Antibody variants against a SUI1 domain-containing protein

The target is a eukaryotic SUI1 domain-containing protein: MVDIDIQIPSAFDPFAEAKDSGAPGAKEYVHIRIQQRNGKKSLTTVQGLRKEFSYEKILKDLKKEFCCNGNVVQDKELGKVIQLQGDQRKNVSHFLVTAGVVKKDQIKIHGF

The starting antibody Fv, numbered sequentially along each chain: VH: EVTLKESGPALVKPTQTLTLTCTFSGFSISEIFTVAGWIRQPPGKALEWLANIHWNDDKYYNPSLKNRLTISKDTSKNQVVLTMTNMDPVDTATYYCARLGAASFDVWGQGTMVTVSS VL: DIQMTQSPSSLSASVGDRVTITCLASEDIDVGLAWYQQKPGKAPKLLIYALEILKSGVPSRFSGSGSGTDYTLTISSLQPEDFATYYCQQSLSPSWTFGGGTKVEIK

This is the structural model for those sequences.
């Protein structure tokens, strides 16, 4: 179980859980995670999309369809990561599969 | 302001090949992550999915009809084309094209009625 | 291939009634469910996608729910304009299968 407490220190690494669990030695997966934050807003992160994809276009489509805020961030270890406001894990998984970005068996959804 | 319009013959004889064209307006079918599809509805009956074509040219067909169906894109004309071989009177239906949005067919054409008879 | 079994095939109800339509999927489709409304002579219109998200402009009396294999469209207070046939659809790729439809008639 990879649930994180909602405490958010000022030097918080939003991707710490991704670096702890599943990243080394795992099959090539797209990882969709929830990051709970102190003060009630959660973030959904999407990590492991192929580099050939436009992350900015994927983010634009996700924001439009799910009416949420979001950003693409560059992480030193994980590369580009999509962040979305709220718990969008199921919605993102469904979008990625239906648009043909990733196959269902290549997605890992964490925190359920 | 996205619209889709089906075009093709209203009448087809048994054994002939049906070719239907879907023209997109207000949106490019070459837009990345775009999916377009075809759905039919026999008179008084349920919707039946036929085929999808994706932005990366991946194609998916209804398994019960896949030997008879071909879907393709003509990006220069902003069109999606469906070909269905060996038409039979049971294939009489209204044929719709639609765009698959984030999760579902969010934009539909008005449909074109195709009658298969001698 | 995922089959969708929709029930009832038809129903009659009065304006103001709560109407419930059920879809059963042959396997877990998670949030990959959509609902469409179709009026006679018209193309289907998307009501709900990703299980429970209302398409823009759809009245709040429509709602989607369910989990696993059991899914429900609810109309909380039926209006005269809701006379139509309703279809569910699983939208997991591939095989975008529709249910058999439910015709809603107003008494």
């Amino acid at each position: 179980m990879v649930d994180i407490d909602i405490q958010i220190p000022s030097a918080f690494d939003p991707f710490a859980e991704a670096k702890d669990s599943g990243a080394p030695g795992a099959k090539e997966y797209v990882h969709i995670r929830i990051q709970q934050r102190n003060g009630k807003k959660s973030l959904t992160t999407v990590q492991g999309l192929r580099k050939e994809f436009s992350y900015e276009k994927i983010l634009k489509d996700l924001k439009k369809e799910f009416c949420c805020n979001g950003n693409v961030v560059q992480d030193k270890e994980l590369g580009k990561v999509i962040q979305l406001q709220g718990d969008q894990r199921k919605n993102v998984s469904h979008f990625l599969v239906t648009a043909g970005v990733v196959k269902k068996d290549q997605i890992k959804i964490h925190g359920f | 302001e996205v619209t889709l319009k089906e075009s093709g013959p209203a009448l087809v004889k048994p054994t002939q090949t049906l070719t239907l064209t879907c023209t997109f307006s207000g949106f490019s079918i070459s837009e990345i992550f775009t999916v377009a599809g075809w759905i039919r509805q026999p008179p008084g009956k349920a919707l039946e999915w036929l085929a999808n074509i994706h932005w990366n040219d991946d194609k998916y067909y209804n398994p019960s009809l896949k030997n008879r169906l071909t879907i393709s894109k003509d990006t220069s004309k902003n069109q999606v084309v469906l070909t269905m071989t060996n038409m039979d009177p049971v294939d009489t239906a209204t044929y719709y094209c639609a765009r698959l949005g984030a999760a579902s067919f969010d934009v539909w054409g008005q449909g074109t009625m195709v009658t298969v008879s001698s | 291939d995922i089959q969708m079994t929709q029930s009832p095939s038809s129903l009659s109800a009065s304006v103001g009634d709560r109407v419930t339509i059920t879809c059963l999927a042959s396997e877990d489709i998670d949030v990959g469910l959509a609902w469409y409304q179709q009026k006679p002579g018209k193309a289907p219109k998307l009501l709900i996608y990703a299980l429970e998200i209302l398409k823009s402009g759809v009245p709040s009396r429509f709602s989607g729910s369910g989990s696993g294999t059991d899914y429900t469209l609810t109309i909380s207070s039926l209006q005269p304009e809701d006379f139509a046939t309703y279809y569910c659809q699983q939208s997991l790729s591939p095989s975008w299968t529709f249910g058999g439809g439910t015709k809603v008639e107003i008494k």

All structures and all rises and falls in binding here are computed predictions, and none has been checked by experiment.

1. Problem: With the starting design as the baseline, what does swapping N to L at heavy-chain position 56 do? Solution: Computed binding goes down sharply. This CDR-H2 asparagine only grazes target G100, and with leucine the model cannot place the antibody reliably. So faint a contact does not explain the loss, though the loop may need asparagine to hold its shape. N56 stays.

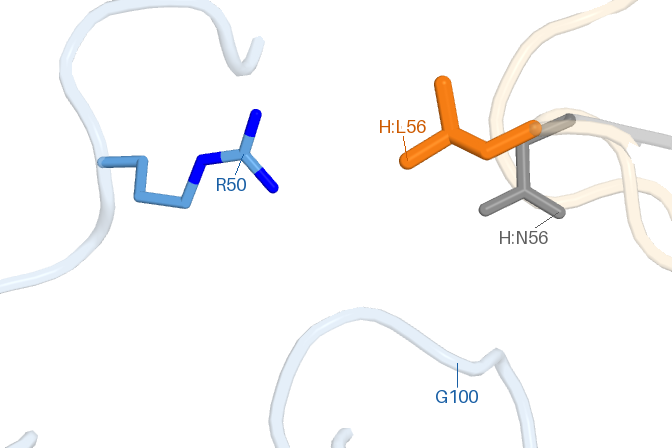
Heavy-chain N to L at position 56, with the old side chain in gray, the new one in orange, and target R50 and G100 in blue. Here and below, any dashes link polar atoms that lie close in one sampled model; the text counts only contacts that most of the models share.

2. Problem: How does the design respond to V to W at light-chain position 31? Solution: Computed binding goes down. The CDR-L1 valine rests against target K90 and H94, whereas the tryptophan variant has no dependable bound structure. A double ring may be too bulky for this spot on the helix, and the baseline is unchanged.

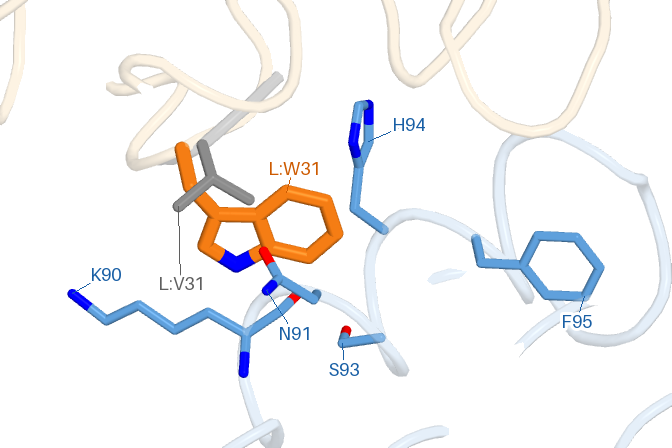
Light-chain V to W at position 31, overlaid on the baseline's pose, with target K90, N91, S93, H94 and F95.

3. Problem: What comes of two heavy-chain swaps together, E to D at position 31 and A to V at position 102? Solution: The pair sends computed binding down. In the baseline, E31 in CDR-H1 forms a salt bridge with target K57, and A102 in CDR-H3 lies against target E65. The variant's contacts are uncertain. Aspartate may fall short of the lysine, or valine may crowd its neighbours, but the effects cannot be separated. Neither swap is kept.

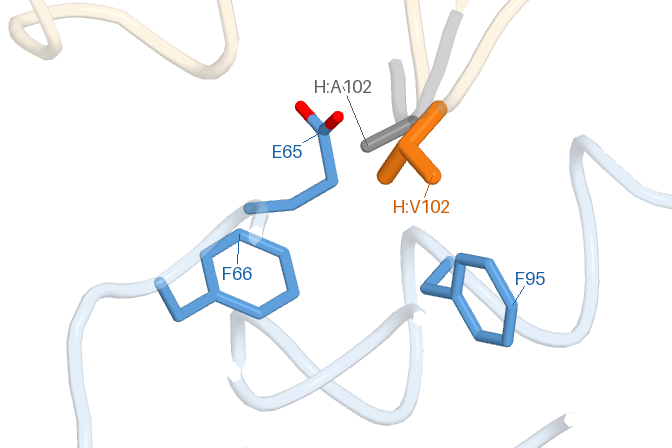
Heavy-chain A to V at position 102, with target E65, F66 and F95.

4. Problem: What is the effect of G to N at light-chain position 32? Solution: Computed binding goes a long way down. The CDR-L1 glycine just brushes target H94, and no trustworthy complex emerges with asparagine. There may be little room for a side chain here, or the loop may need a backbone shape that favors glycine. G32 remains.

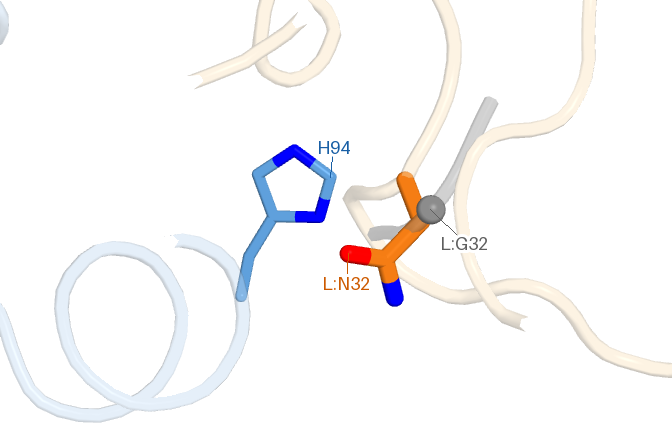
Light-chain G to N at position 32, with target H94.

5. Problem: How does F to Y at heavy-chain position 33 fare? Solution: It takes computed binding down. The CDR-H1 phenylalanine nestles among target F53, K57, I58 and V101, a largely hydrophobic patch. Tyrosine adds only a hydroxyl, but burying that group without a partner could be costly. The variant's placement is too uncertain to confirm this, and the baseline stands.

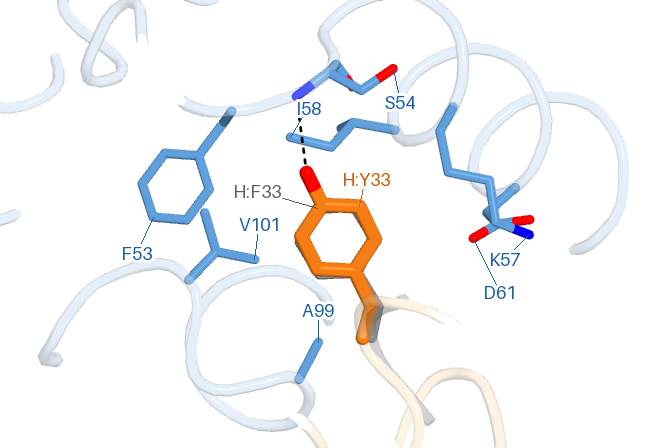
Heavy-chain F to Y at position 33, with target residues including F53, K57, I58 and V101.

6. Problem: What about F to I at heavy-chain position 33? Solution: Computed binding goes down steeply. Phenylalanine's contacts with target F53, K57, I58 and V101 give way to a complex that cannot be modelled with confidence. Isoleucine is hydrophobic too, so the patch seems to care about shape as well, preferring a flat ring to a branched chain. The swap is discarded.

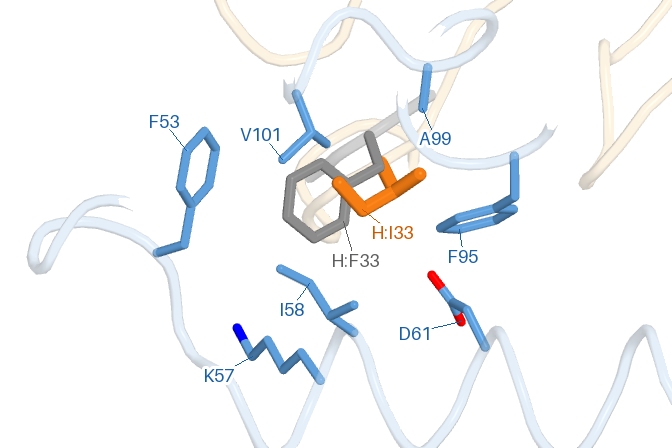
Heavy-chain F to I at position 33, with target residues including F53, K57, I58 and V101.

7. Problem: What happens when A to V at heavy-chain position 103 is combined with L to Y at light-chain position 92? Solution: Computed binding goes up. In CDR-H3, alanine meets only target H94, while valine also reaches F95. In CDR-L3, leucine skims target H94 and K104, while tyrosine lies against K104 and hydrogen bonds to it. Light-chain Y49 also gains packing against target E65. Fuller nonpolar contact and the new hydrogen bond could both help, and this trial cannot divide the credit. Both swaps enter the baseline.

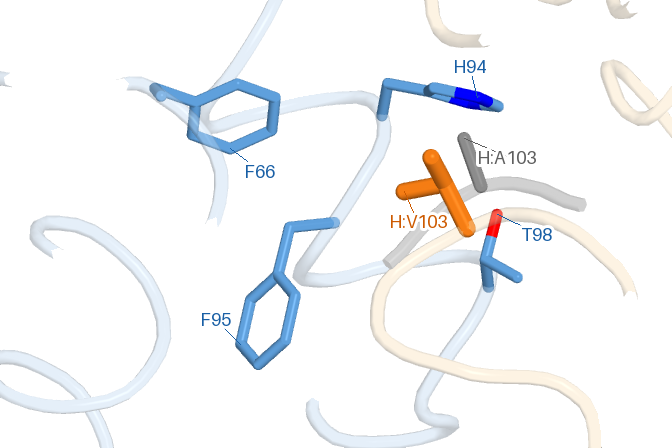
Heavy-chain A to V at position 103, with target F66, H94, F95 and T98.

8. Problem: What does A to G at heavy-chain position 102 do to this baseline? Solution: The swap moves computed binding up. Alanine presses against target E65 and F95, whereas glycine makes only glancing contact with these and T98. Next door, however, the backbone of heavy-chain V103 gains a hydrogen bond to target E65. Removing the methyl group plausibly lets the loop settle into position for that bond. G102 is carried forward.

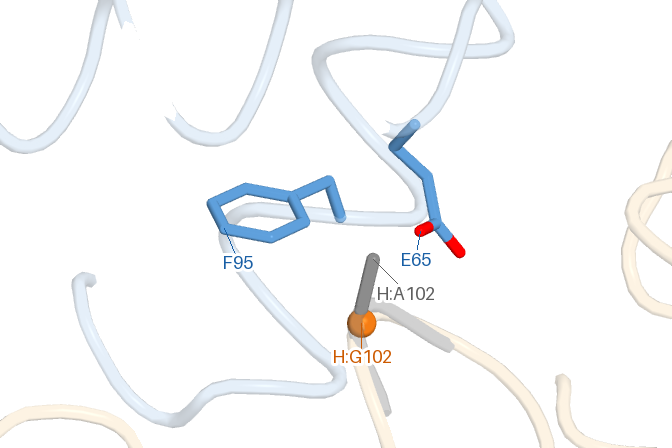
Heavy-chain A to G at position 102, with target E65 and F95.

9. Problem: How does F to V at heavy-chain position 33 compare with the baseline? Solution: Computed binding goes down. Valine contacts target A99 but gives up the ring's packing against F53, K57, I58 and V101. It appears too short to span the patch, and F33 is retained.

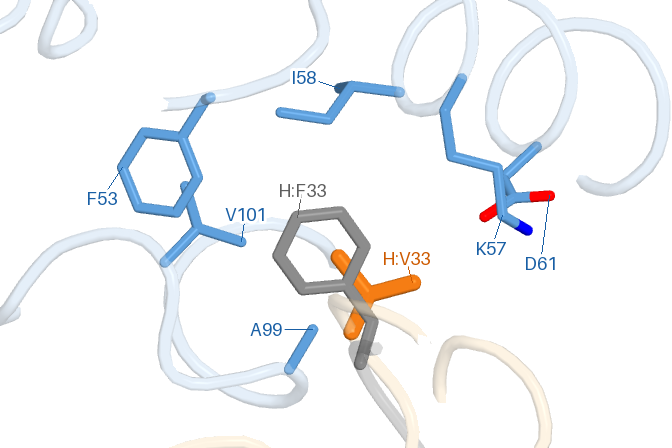
Heavy-chain F to V at position 33, with target F53, K57, I58, D61, A99 and V101.

10. Problem: What follows from L to M at heavy-chain position 100? Solution: Computed binding holds about level. Both side chains sit against target T98 from CDR-H3, suggesting that either medium-sized hydrophobic residue can do the job. The baseline keeps L100.

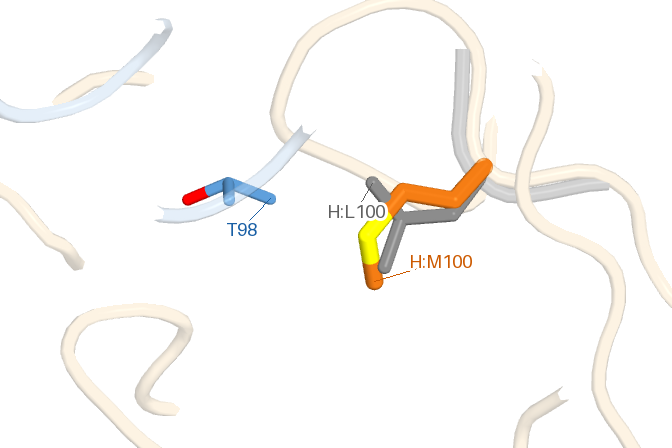
Heavy-chain L to M at position 100, with target T98.

11. Problem: What is the result of V to Y at light-chain position 31? Solution: With tyrosine, computed binding goes down. Valine touches both target K90 and H94, but the ring keeps only K90. A new backbone hydrogen bond from light-chain S91 to target H94 apparently fails to compensate. As with tryptophan, a large aromatic seems to fit less well than compact valine, which stays.

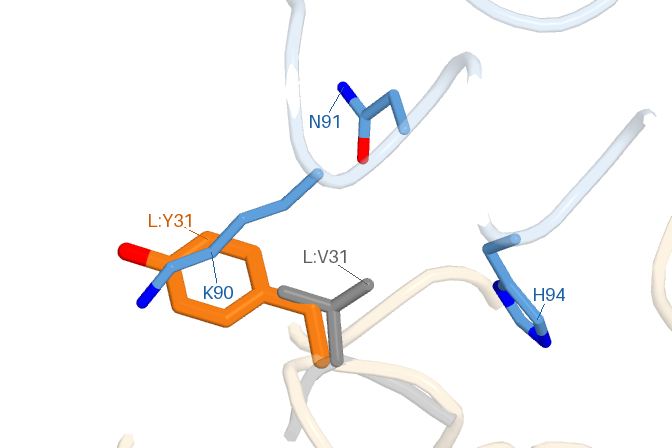
Light-chain V to Y at position 31, with target K90, N91 and H94.

12. Problem: How do G to H at heavy-chain position 101 and G to K at light-chain position 32 perform together? Solution: They drive computed binding far down. The CDR-H3 histidine, like the glycine before it, hardly reaches target E65. The lysine gains packing against target H94, but light-chain V31 loses its contacts with target K90 and H94, and light-chain Y92 loses its hydrogen bond to target K104. A side chain at position 32 may displace the light-chain loops, which would agree with trial 4, though the histidine could also contribute. Both glycines remain.

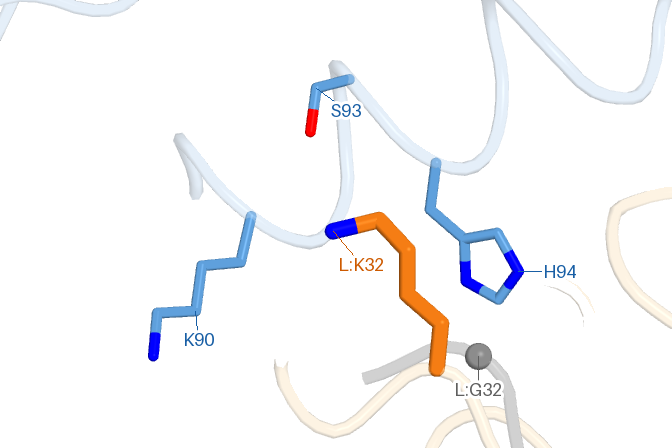
Light-chain G to K at position 32, with target K90, S93 and H94.

13. Problem: What happens with V to A at heavy-chain position 103, which restores the starting residue? Solution: Computed binding goes down. Alanine preserves the backbone hydrogen bond to target E65 but loses valine's packing against H94, F95 and T98. Heavy-chain G102 gains a backbone hydrogen bond to target T98, seemingly too little in exchange. This single swap isolates valine's contribution in the current baseline and points to its packing as the reason. V103 stays.

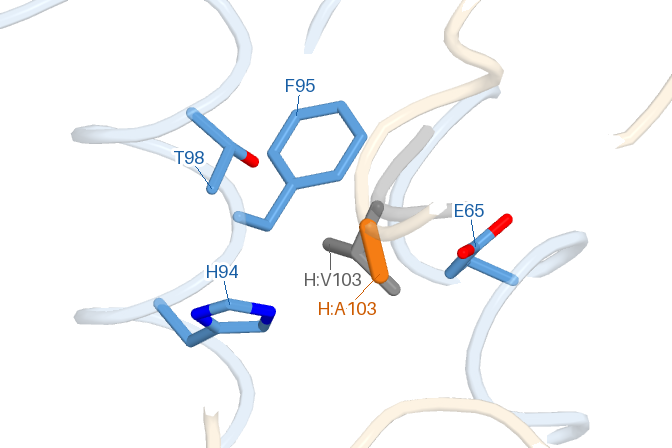
Heavy-chain V to A at position 103, with target E65, H94, F95 and T98.

14. Problem: Where does V to K at light-chain position 31 lead? Solution: Computed binding goes down by a wide margin. Valine's fit against target K90 and H94 dwindles to a faint touch on H94. Lysine is long and positively charged, so repulsion from target K90 may add to the lost packing. The swap is set aside.

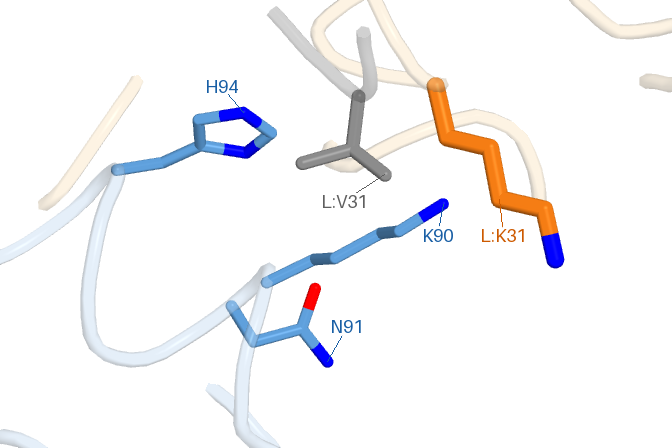
Light-chain V to K at position 31, with target K90, N91 and H94.

15. Problem: What is the effect of W to F at light-chain position 96? Solution: Computed binding goes up. Both CDR-L3 rings make only marginal contact with target T98, so the contacts do not explain the gain. The smaller ring might let neighbouring loops sit more comfortably, but that is conjecture. F96 joins the baseline.

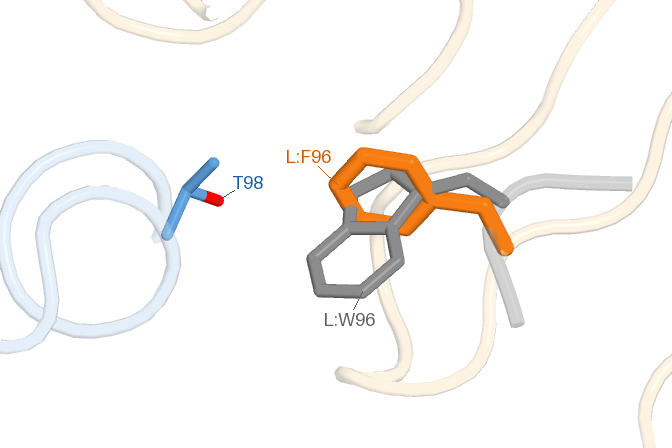
Light-chain W to F at position 96, with target T98.

16. Problem: How does the design respond to F to R at heavy-chain position 33? Solution: Arginine brings computed binding sharply down. Phenylalanine fits against target F53, K57, I58 and V101, while the variant yields no reliable bound arrangement. A positive charge probably suits neither the hydrophobic patch nor the nearby lysine. The baseline keeps F33.

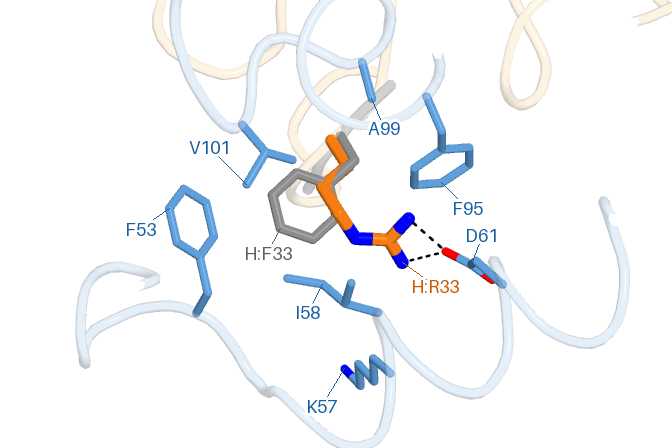
Heavy-chain F to R at position 33, with target residues including F53, K57, I58 and V101.

The best design of the series is the baseline set in trial 15: VH: EVTLKESGPALVKPTQTLTLTCTFSGFSISEIFTVAGWIRQPPGKALEWLANIHWNDDKYYNPSLKNRLTISKDTSKNQVVLTMTNMDPVDTATYYCARLGGVSFDVWGQGTMVTVSS VL: DIQMTQSPSSLSASVGDRVTITCLASEDIDVGLAWYQQKPGKAPKLLIYALEILKSGVPSRFSGSGSGTDYTLTISSLQPEDFATYYCQQSYSPSFTFGGGTKVEIK

Its computed binding is far above that of the starting design, and its interface is predicted with confidence. It carries heavy-chain A to G at position 102 and A to V at position 103, along with light-chain L to Y at position 92 and W to F at position 96.

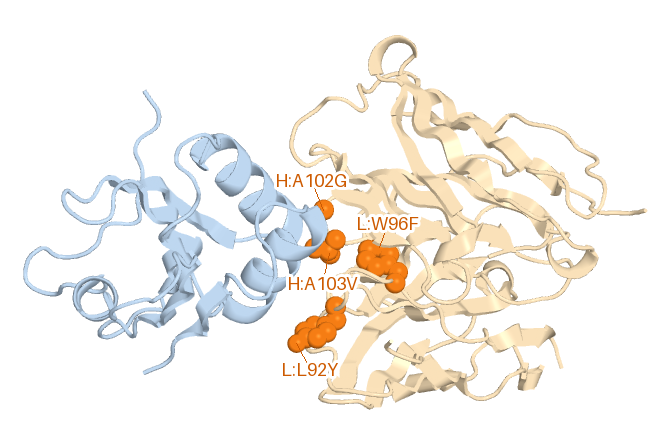
The whole final complex, with the target in pale blue, the antibody in pale orange, and the side chains that differ from the start as orange spheres.

The predictions favor closely fitted nonpolar side chains on two target surfaces. The patch of target F53, K57, I58 and V101 prefers phenylalanine at heavy-chain position 33 to every alternative tried. The helix bearing target K90, H94, F95 and T98 favors valine at heavy-chain position 103 and light-chain position 31, and accepts leucine or methionine at heavy-chain position 100. Beside these contacts, smaller residues do better: glycine at heavy-chain position 102 and light-chain position 32, and phenylalanine over tryptophan at light-chain position 96.

Polar contacts complete the modelled interface. Light-chain D30 forms a salt bridge with target K90, while light-chain S91 and Y49 hydrogen bond to target H94 and the E65 backbone, respectively. Heavy-chain D58 and Y60 engage target K103, and heavy-chain W55 hydrogen bonds to the backbone of target A99. None of these antibody positions is varied, and light-chain Y92, which rests against target K104, is never tested alone, so their individual worth is unknown.

The predictions argue against a polar, charged or branched replacement for heavy-chain F33, a large ring or lysine at light-chain position 31, and leucine in place of heavy-chain N56. Overall, they favor a binder that covers the hydrophobic patch with a plain aromatic ring and meets the helix with compact side chains flanked by glycine.